Q: How does a binder grip a helix that mixes exposed acids with greasy side chains, beside a short strand and loop? That is the problem posed by this ParE-like toxin domain, from a bacterial type II toxin-antitoxin system.

The target: MKIFQMMRFKNYAKKLPRHFQQVVLDAVEDIMANPDAGELKKGDLAGFRVHKFTMGRQLILMAYKVENDSLVLYQAGPHENFYKNLKRYLKEIGG

The starting nanobody: EVQLVESGGGLVEAGGSLRLSCVASGLTVSKYAMAWFRQVPGQEREFVSHISGIFGSTYYADSVKGRFTISRDNAKNAMYLQMNELKPDDTAVYYCAARRRGSGSGLYEESFDFWGQGTQVTVSS

Backbone model:
């Protein structure tokens, strides 16, 4: 399974302290091992799955798709405004 | 059913080297995030080093960075800690640990579900 990072995800991960980068990497590896673990979304987010994990004392969401045996990482961040931000991002990159 | 067994500890002079081994059963070391912790009596366990499952990405505590190297051998289902330039402050019981997949994330003691019994490392001055 190949891993692709959309720019928003890549920028989020790059800004994290090194120990938190390892936490995010572990979460990505969990999804590689079980791509169906994330909650499948409907409506405006059809086709997306969202995986939840803890980083520090904060709940973090990670939005991804599985396409042609590839894992495509779109966004990670706290629950507050997560879905609103994701929908805005998808409009920006989809035109 | 998961068991982790450490070995390779012992007495060594300051400046010397040791290689610790952690042999796993009931899990595959190349698929699980694993770590080394150490503990001095009367103190909490201290994080030493971490290796991610699939990618093998490594991370080290500042106190050991540049001196210790974490690695794996898939054929032996084992994880290693190569410890060079040992100092008296490295004296501790060393534990290997593994994280249950999907149980949570972090480099803290409570993020790891499986633990070995420990191996003593003593560094003499």
């Amino acid at each position: 399974m190949k891993i692709f990072q959309m720019m928003r995800f890549k920028n989020y991960a790059k800004k994290l302290p090194r120990h938190f980068q390892q936490v995010v990497l572990d979460a990505v590896e969990d999804i590689m091992a079980n791509p169906d673990a994330g909650e499948l979304k409907k409506g405006d987010l059809a086709g997306f799955r969202v995986h939840k994990f803890t980083m520090g004392r904060q709940l973090i969401l990670m939005a991804y798709k599985v396409e042609n045996d590839s894992l495509v990482l779109y966004q990670a961040g706290p629950h507050e405004n997560f879905y609103k931000n994701l929908k805005r991002y998808l409009k920006e990159i989809g035109g | 059913e998961v068991q982790l067994v450490e070995s390779g500890g012992g007495l060594v002079e300051a400046g010397g080297s040791l290689r610790l081994s952690c042999v796993a059963s009931g899990l595959t070391v190349s698929k699980y995030a694993m770590a080394w912790f150490r503990q001095v009596p009367g103190q909490e366990r201290e994080f030493v080093s971490h290796i991610s499952g699939i990618f093998g990405s490594t991370y080290y505590a500042d106190s050991v960075k540049g001196r210790f190297t974490i690695s794996r051998d898939n054929a032996k289902n084992a994880m290693y800690l190569q410890m060079n330039e040992l100092k008296p402050d490295d004296t501790a019981v060393y534990y290997c640990a593994a994280r249950r997949r999907g149980s949570g994330s972090g480099l803290y003691e409570e993020s790891f579900d499986f633990w070995g019994q420990g191996t003593q490392v003593t560094v003499s001055s």

A: Acids need polar partners, while greasy patches favor cover. Numbering each chain sequentially, the binder's CDR2 lies along target Gln22, Leu25, Glu29 and Met32, and CDR3 reaches Asp26 and Asp30. All structures and outcomes here are predictions, with no measured affinities behind them.

Q: What does the first trial, S52G with Y108H in the binder, do?

A: It ranks far lower than the start, with no reliable pose. Binder Ser52 touches target Leu25 and hydrogen-bonds to Glu29, and glycine lacks that hydroxyl. Binder Tyr108 only grazes the target.

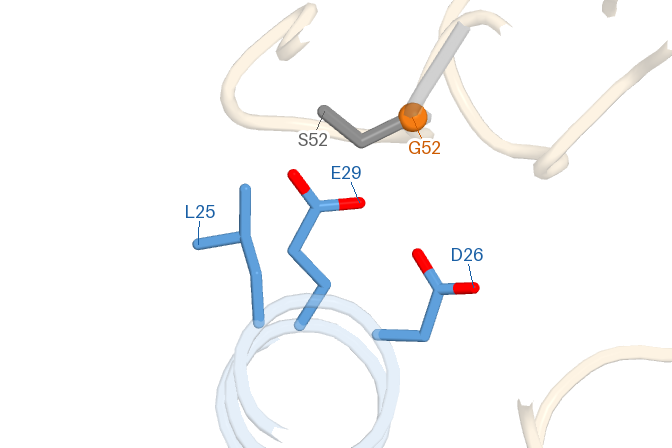
S52G overlaid on the earlier pose near target Leu25, Asp26 and Glu29, with old side chains gray, new ones orange and target residues blue. The close-ups each come from a single predicted structure, whose polar contacts are dashed; the discussion ignores those that don't recur across predictions.

Q: And F55M with L107Q?

A: They are predicted to destabilize the complex severely. Binder Phe55 covers target Leu25, Glu29 and Met32, and binder Leu107 meets target His19. Losing a ring and adding polarity may weaken both patches, though the variant's placement is uncertain.

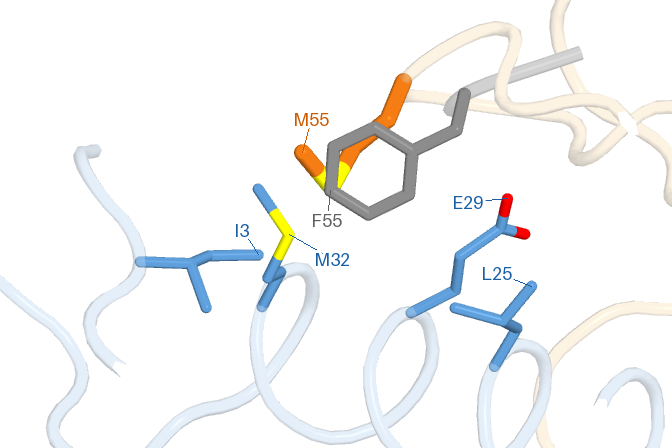
F55M near target Leu25, Glu29 and Met32.

Q: H50Y with G56E?

A: These rank far lower, without a dependable pose. Binder His50 hydrogen-bonds to target Gln22 and Asp26, where tyrosine may not fit. The new glutamate could also repel target Glu29.

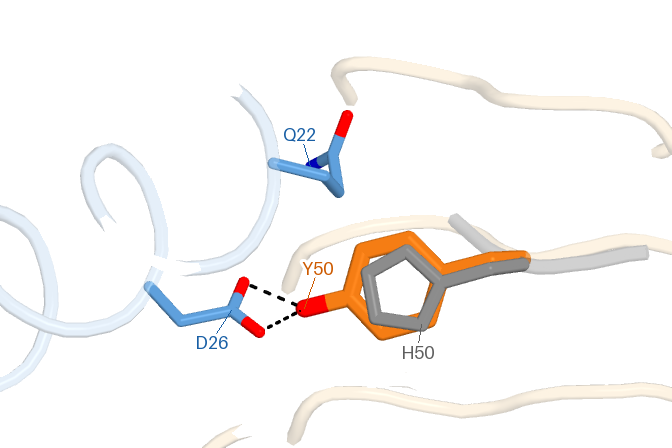
H50Y near target Gln22 and Asp26.

Q: What about S52D, S105T and L107Y?

A: Binding is predicted to be badly impaired, and the pose is unresolved. Aspartate puts an acid against target Glu29, while the other mutations enlarge residues touching target Val23 and His19.

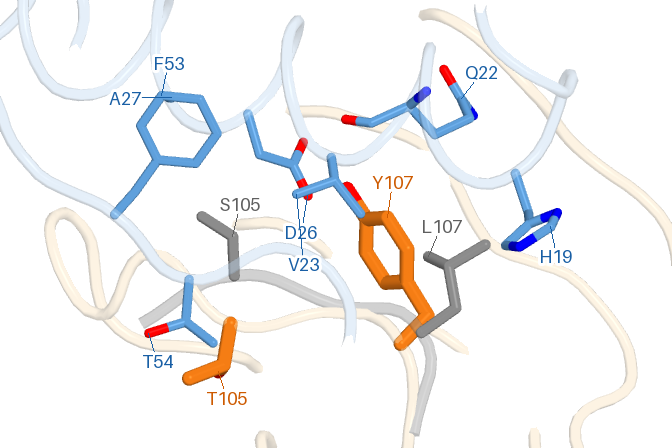
S105T and L107Y overlaid on the earlier pose near target His19 and Val23.

Q: F55H, L107K and Y108I?

A: The design ranks much lower and finds no clear placement. Polar side chains replace the hydrophobic cover over target Leu25, Met32 and His19, a plausible cost.

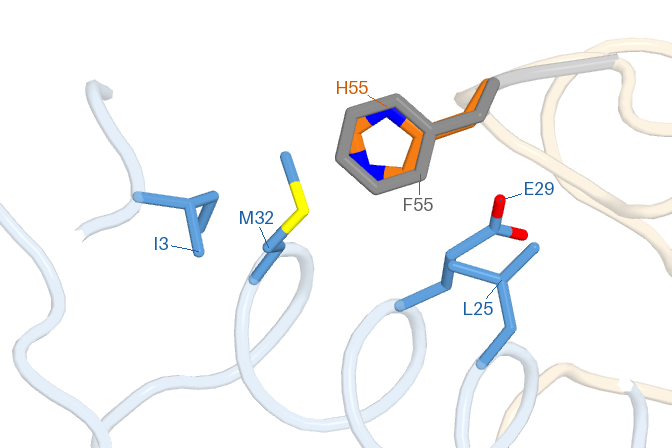
F55H overlaid on the earlier pose near target Leu25, Glu29 and Met32.

Q: S52Y with Y108H?

A: Strong destabilization is predicted, with no trustworthy pose. Tyrosine may overfill serine's place beside target Glu29, but Y108H accompanies it, as it does S52G, so blame cannot be assigned.

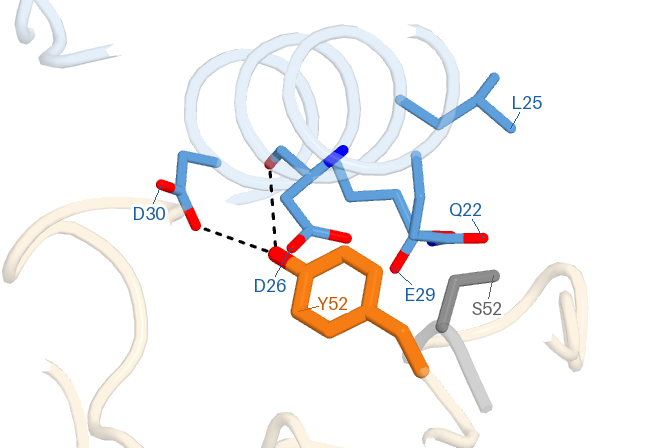
S52Y near target Leu25, Asp26 and Glu29.

Q: I54F with S105L?

A: They rank far lower, leaving the interface undefined. Binder Ile54 rests against target Glu29 and Met32, and binder Ser105 against target Val23. Extra bulk could crowd either spot.

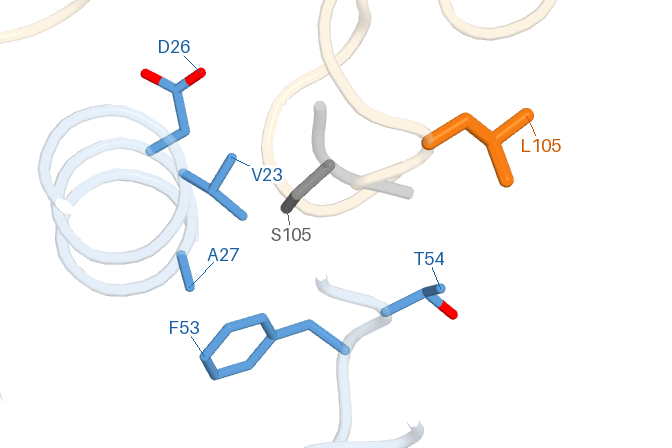
S105L overlaid on the earlier pose near target Val23, Phe53 and Thr54.

Q: S52H, F55Y and Y59E?

A: These are predicted to impair binding sharply, with no convincing pose. They alter three CDR2 contacts at once, removing the serine that bonds to target Glu29 and the ring against target Arg18, His19 and Gln22.

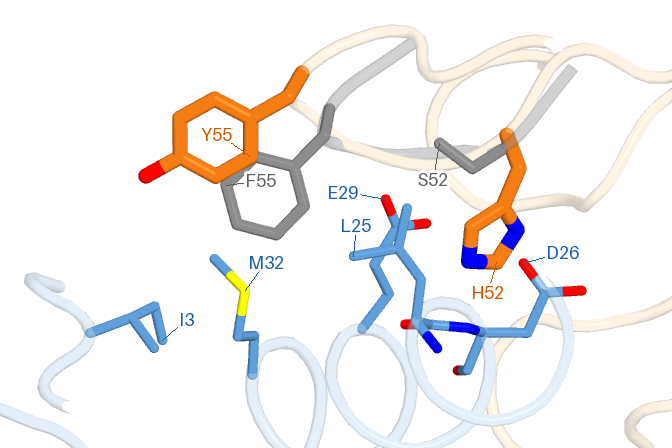
F55Y and S52H overlaid on the earlier pose near target Leu25, Glu29 and Met32.

Q: F55R with S105N?

A: The pair ranks far lower, so the start remains the best design so far. Arginine might pair with target Glu29 but probably suits Leu25 and Met32 poorly. No stable arrangement emerges to check this.

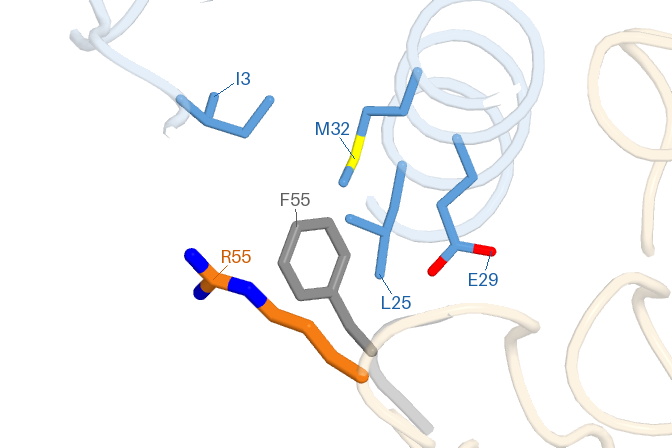
F55R overlaid on the earlier pose near target Leu25, Glu29 and Met32.

Q: Y59L with G104S?

A: This ranks higher and becomes the best design so far. Binder Leu59 touches target Arg18, His19 and Gln22 just as tyrosine does, and binder Ser104 brushes target Thr54. Such similar contacts leave the gain unexplained.

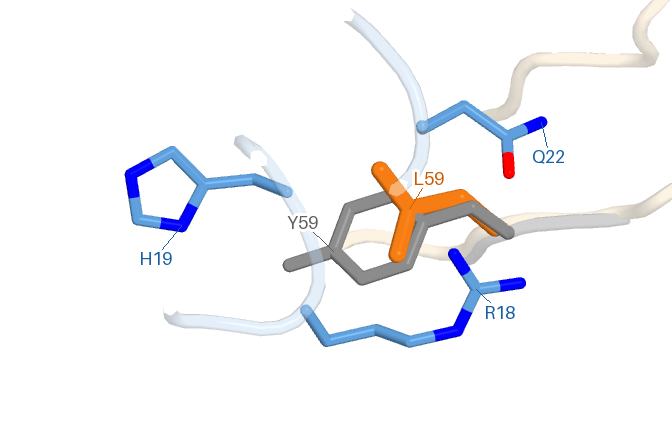
Y59L near target Arg18, His19 and Gln22.

Q: On that design, G102P with D113A?

A: They are predicted to destabilize the complex greatly, leaving no reliable pose. Binder Gly102's backbone hydrogen-bonds to target Asp30, and proline has no amide hydrogen to donate. Binder Asp113 has no lasting target contact.

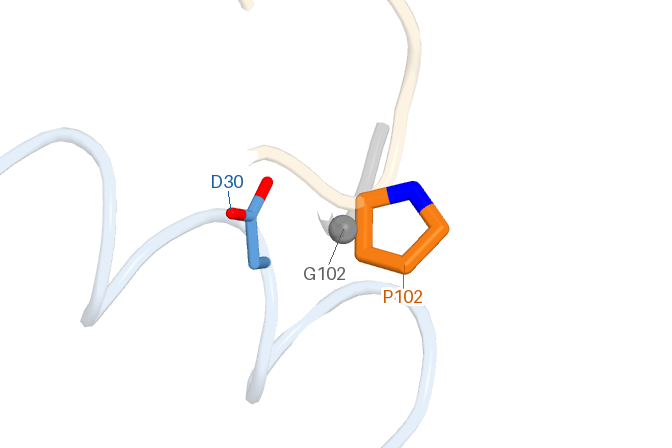
G102P near target Asp30.

Q: A33H with G53A?

A: The variant ranks far lower, its placement unclear. Binder Ala33 only skims target Asp26, while binder Gly53's backbone bonds to target Glu29. Either enlargement could disturb the fit.

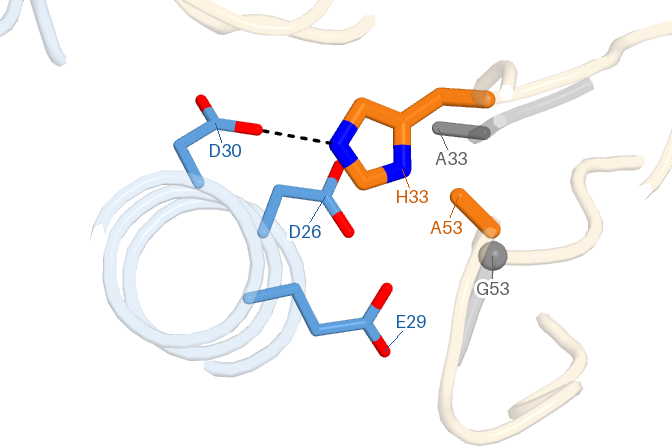
A33H and G53A near target Asp26, Glu29 and Asp30.

Q: A33H with R101L and S105G?

A: Binding is predicted to improve greatly, and all three are carried forward. Binder His33, in CDR1, lies against target Asp26 and Glu29 and hydrogen-bonds to Asp30. Binder Leu101 trades arginine's salt bridge with Asp30 for contact with Glu29.

Gly105 trims the binder's loop, and its Ser104 now bonds to target Lys52's backbone, although two hydrogen bonds to target Gln22 disappear. Histidine plausibly suits these acids, but its opposite outcomes show that the accompanying mutations matter.

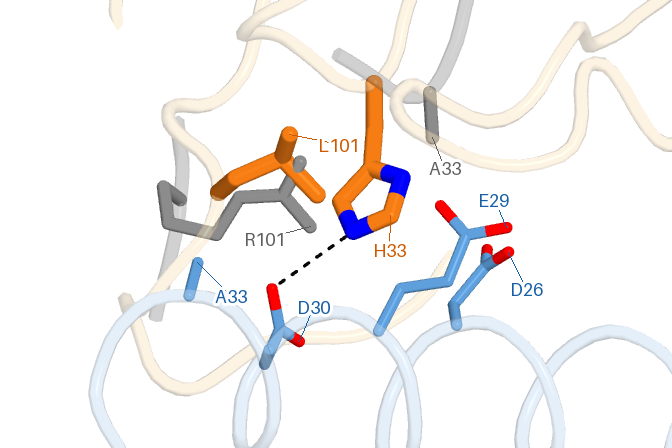
R101L and A33H near target Asp26, Glu29 and Asp30.

Q: G53A with G102P?

A: They rank far below the best design so far. Binder Ala53 keeps the backbone bond to target Glu29, but Pro102 merely touches target Asp30, losing glycine's bond. Binder Arg99 switches from Asp30 to Asp26, and the bond to target Lys52 goes. Displacement of CDR3 is a plausible cause.

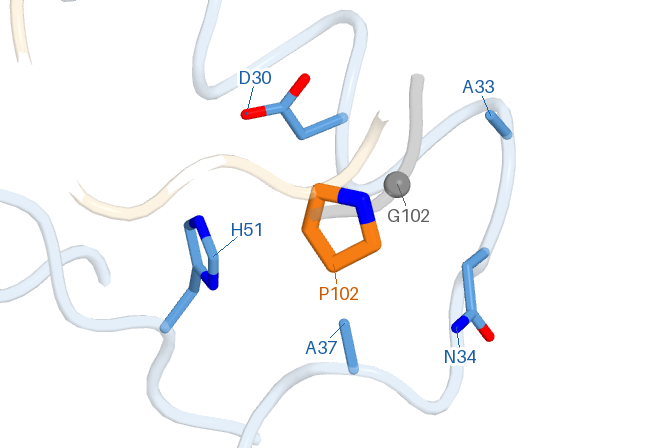
G102P near target Asp30, Ala33 and His51.

Q: G56A with Y108E?

A: These are predicted to stabilize the complex, and both stay. Binder Tyr108 by now touches target Thr54 and bonds to target Gly56's backbone. Glutamate keeps those contacts and adds hydrogen bonds to Thr54 and Arg57's backbone, while binder Glu110 gains a salt bridge with that arginine. Binder Ala56 makes no lasting contact, so glutamate is the likelier contributor, though it is not tested alone.

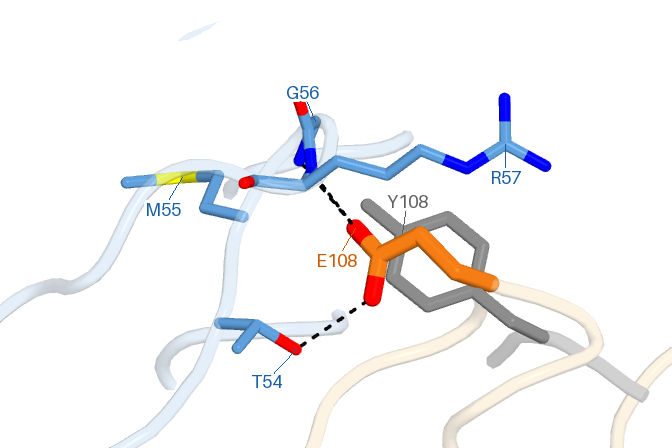
Y108E near target Thr54, Gly56 and Arg57.

Q: T58D, R99H and E108W?

A: The design ranks far lower, with no dependable pose. It gives up the arginine pairing with target Asp30 and the glutamate bonding to the target loop. Binder Thr58 bonds to target Arg18 through its backbone, so aspartate's effect is less clear.

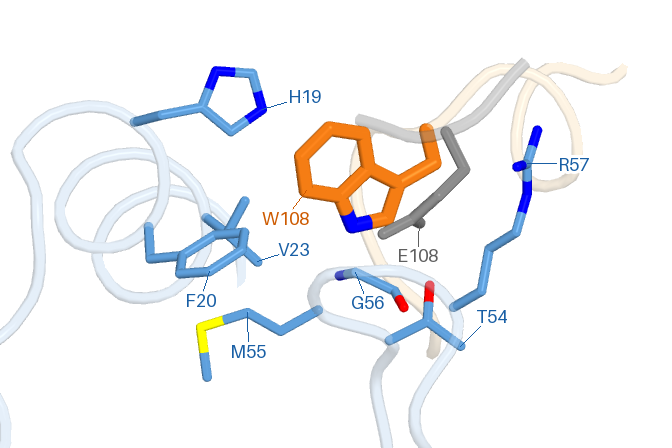
E108W overlaid on the earlier pose near target Thr54, Gly56 and Arg57.

Q: I54V, L59Y and R99Y?

A: A large impairment of binding is predicted. Binder Tyr99 loses the salt bridge to target Asp30, the shorter Val54 no longer reaches target Met32, and Phe55 leaves target Leu25. Binder Tyr59 keeps leucine's partners, so those losses seem the likelier causes.

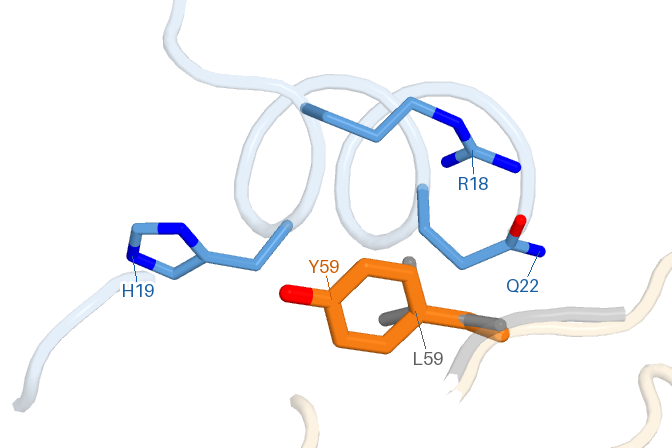
L59Y near target Arg18, His19 and Gln22.

Q: G102F with S103D?

A: They rank much lower, and no clear pose forms. Phenylalanine may crowd the backbone bond to target Asp30, and aspartate brings a like charge beside that acid.

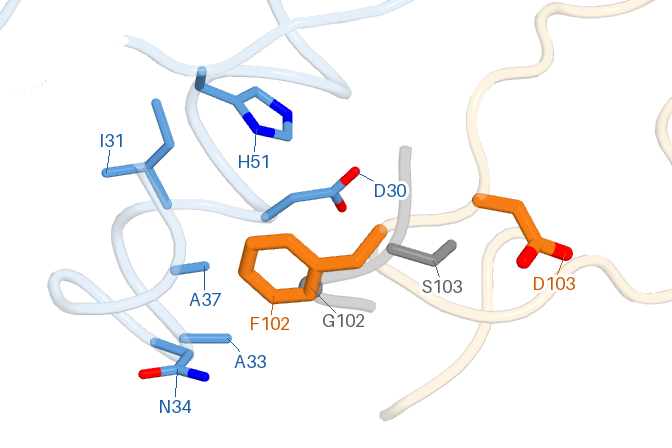
G102F and S103D near target Asp30, Ala33 and His51.

Q: Which design is best overall?

A: The one carrying A33H, G56A, Y59L, R101L, G104S, S105G and Y108E. It ranks far higher than the start, with a confidently predicted interface.

Its sequence: EVQLVESGGGLVEAGGSLRLSCVASGLTVSKYHMAWFRQVPGQEREFVSHISGIFASTLYADSVKGRFTISRDNAKNAMYLQMNELKPDDTAVYYCAARRLGSSGGLEEESFDFWGQGTQVTVSS

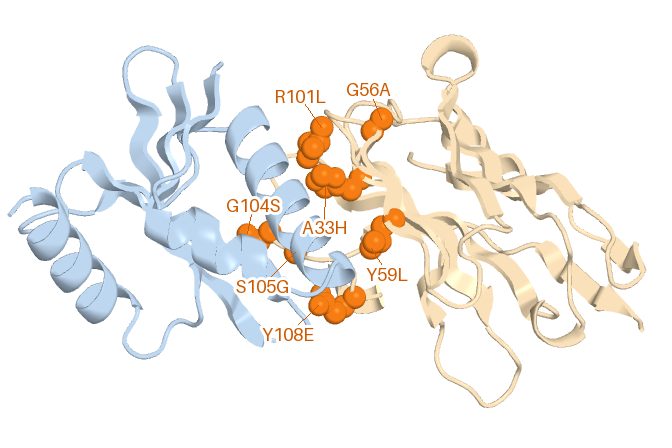
The final complex, target pale blue and binder pale orange, with side chains that differ from the start as orange spheres.

Q: What does this target want from a binder?

A: The predictions favor hydrogen-bond donors facing its acids: binder His50 at Asp26, Ser52 and the CDR2 backbone at Glu29, and His33, Arg99 and Gly102's backbone at Asp30. Hydrophobic side chains flank these, with binder Ile54 and Phe55 covering the Leu25 and Met32 patch, and Leu59 and Leu107 near target His19. Small residues at binder positions 104 to 106 follow the target strand, while Glu108 and Glu110 engage the loop around target Arg57.

Since mutations come in groups, the warnings are inferences: avoid new acids beside target Glu29 or Asp30, bulk at binder positions 52, 53 and 102, and replacing binder Phe55 or Arg99.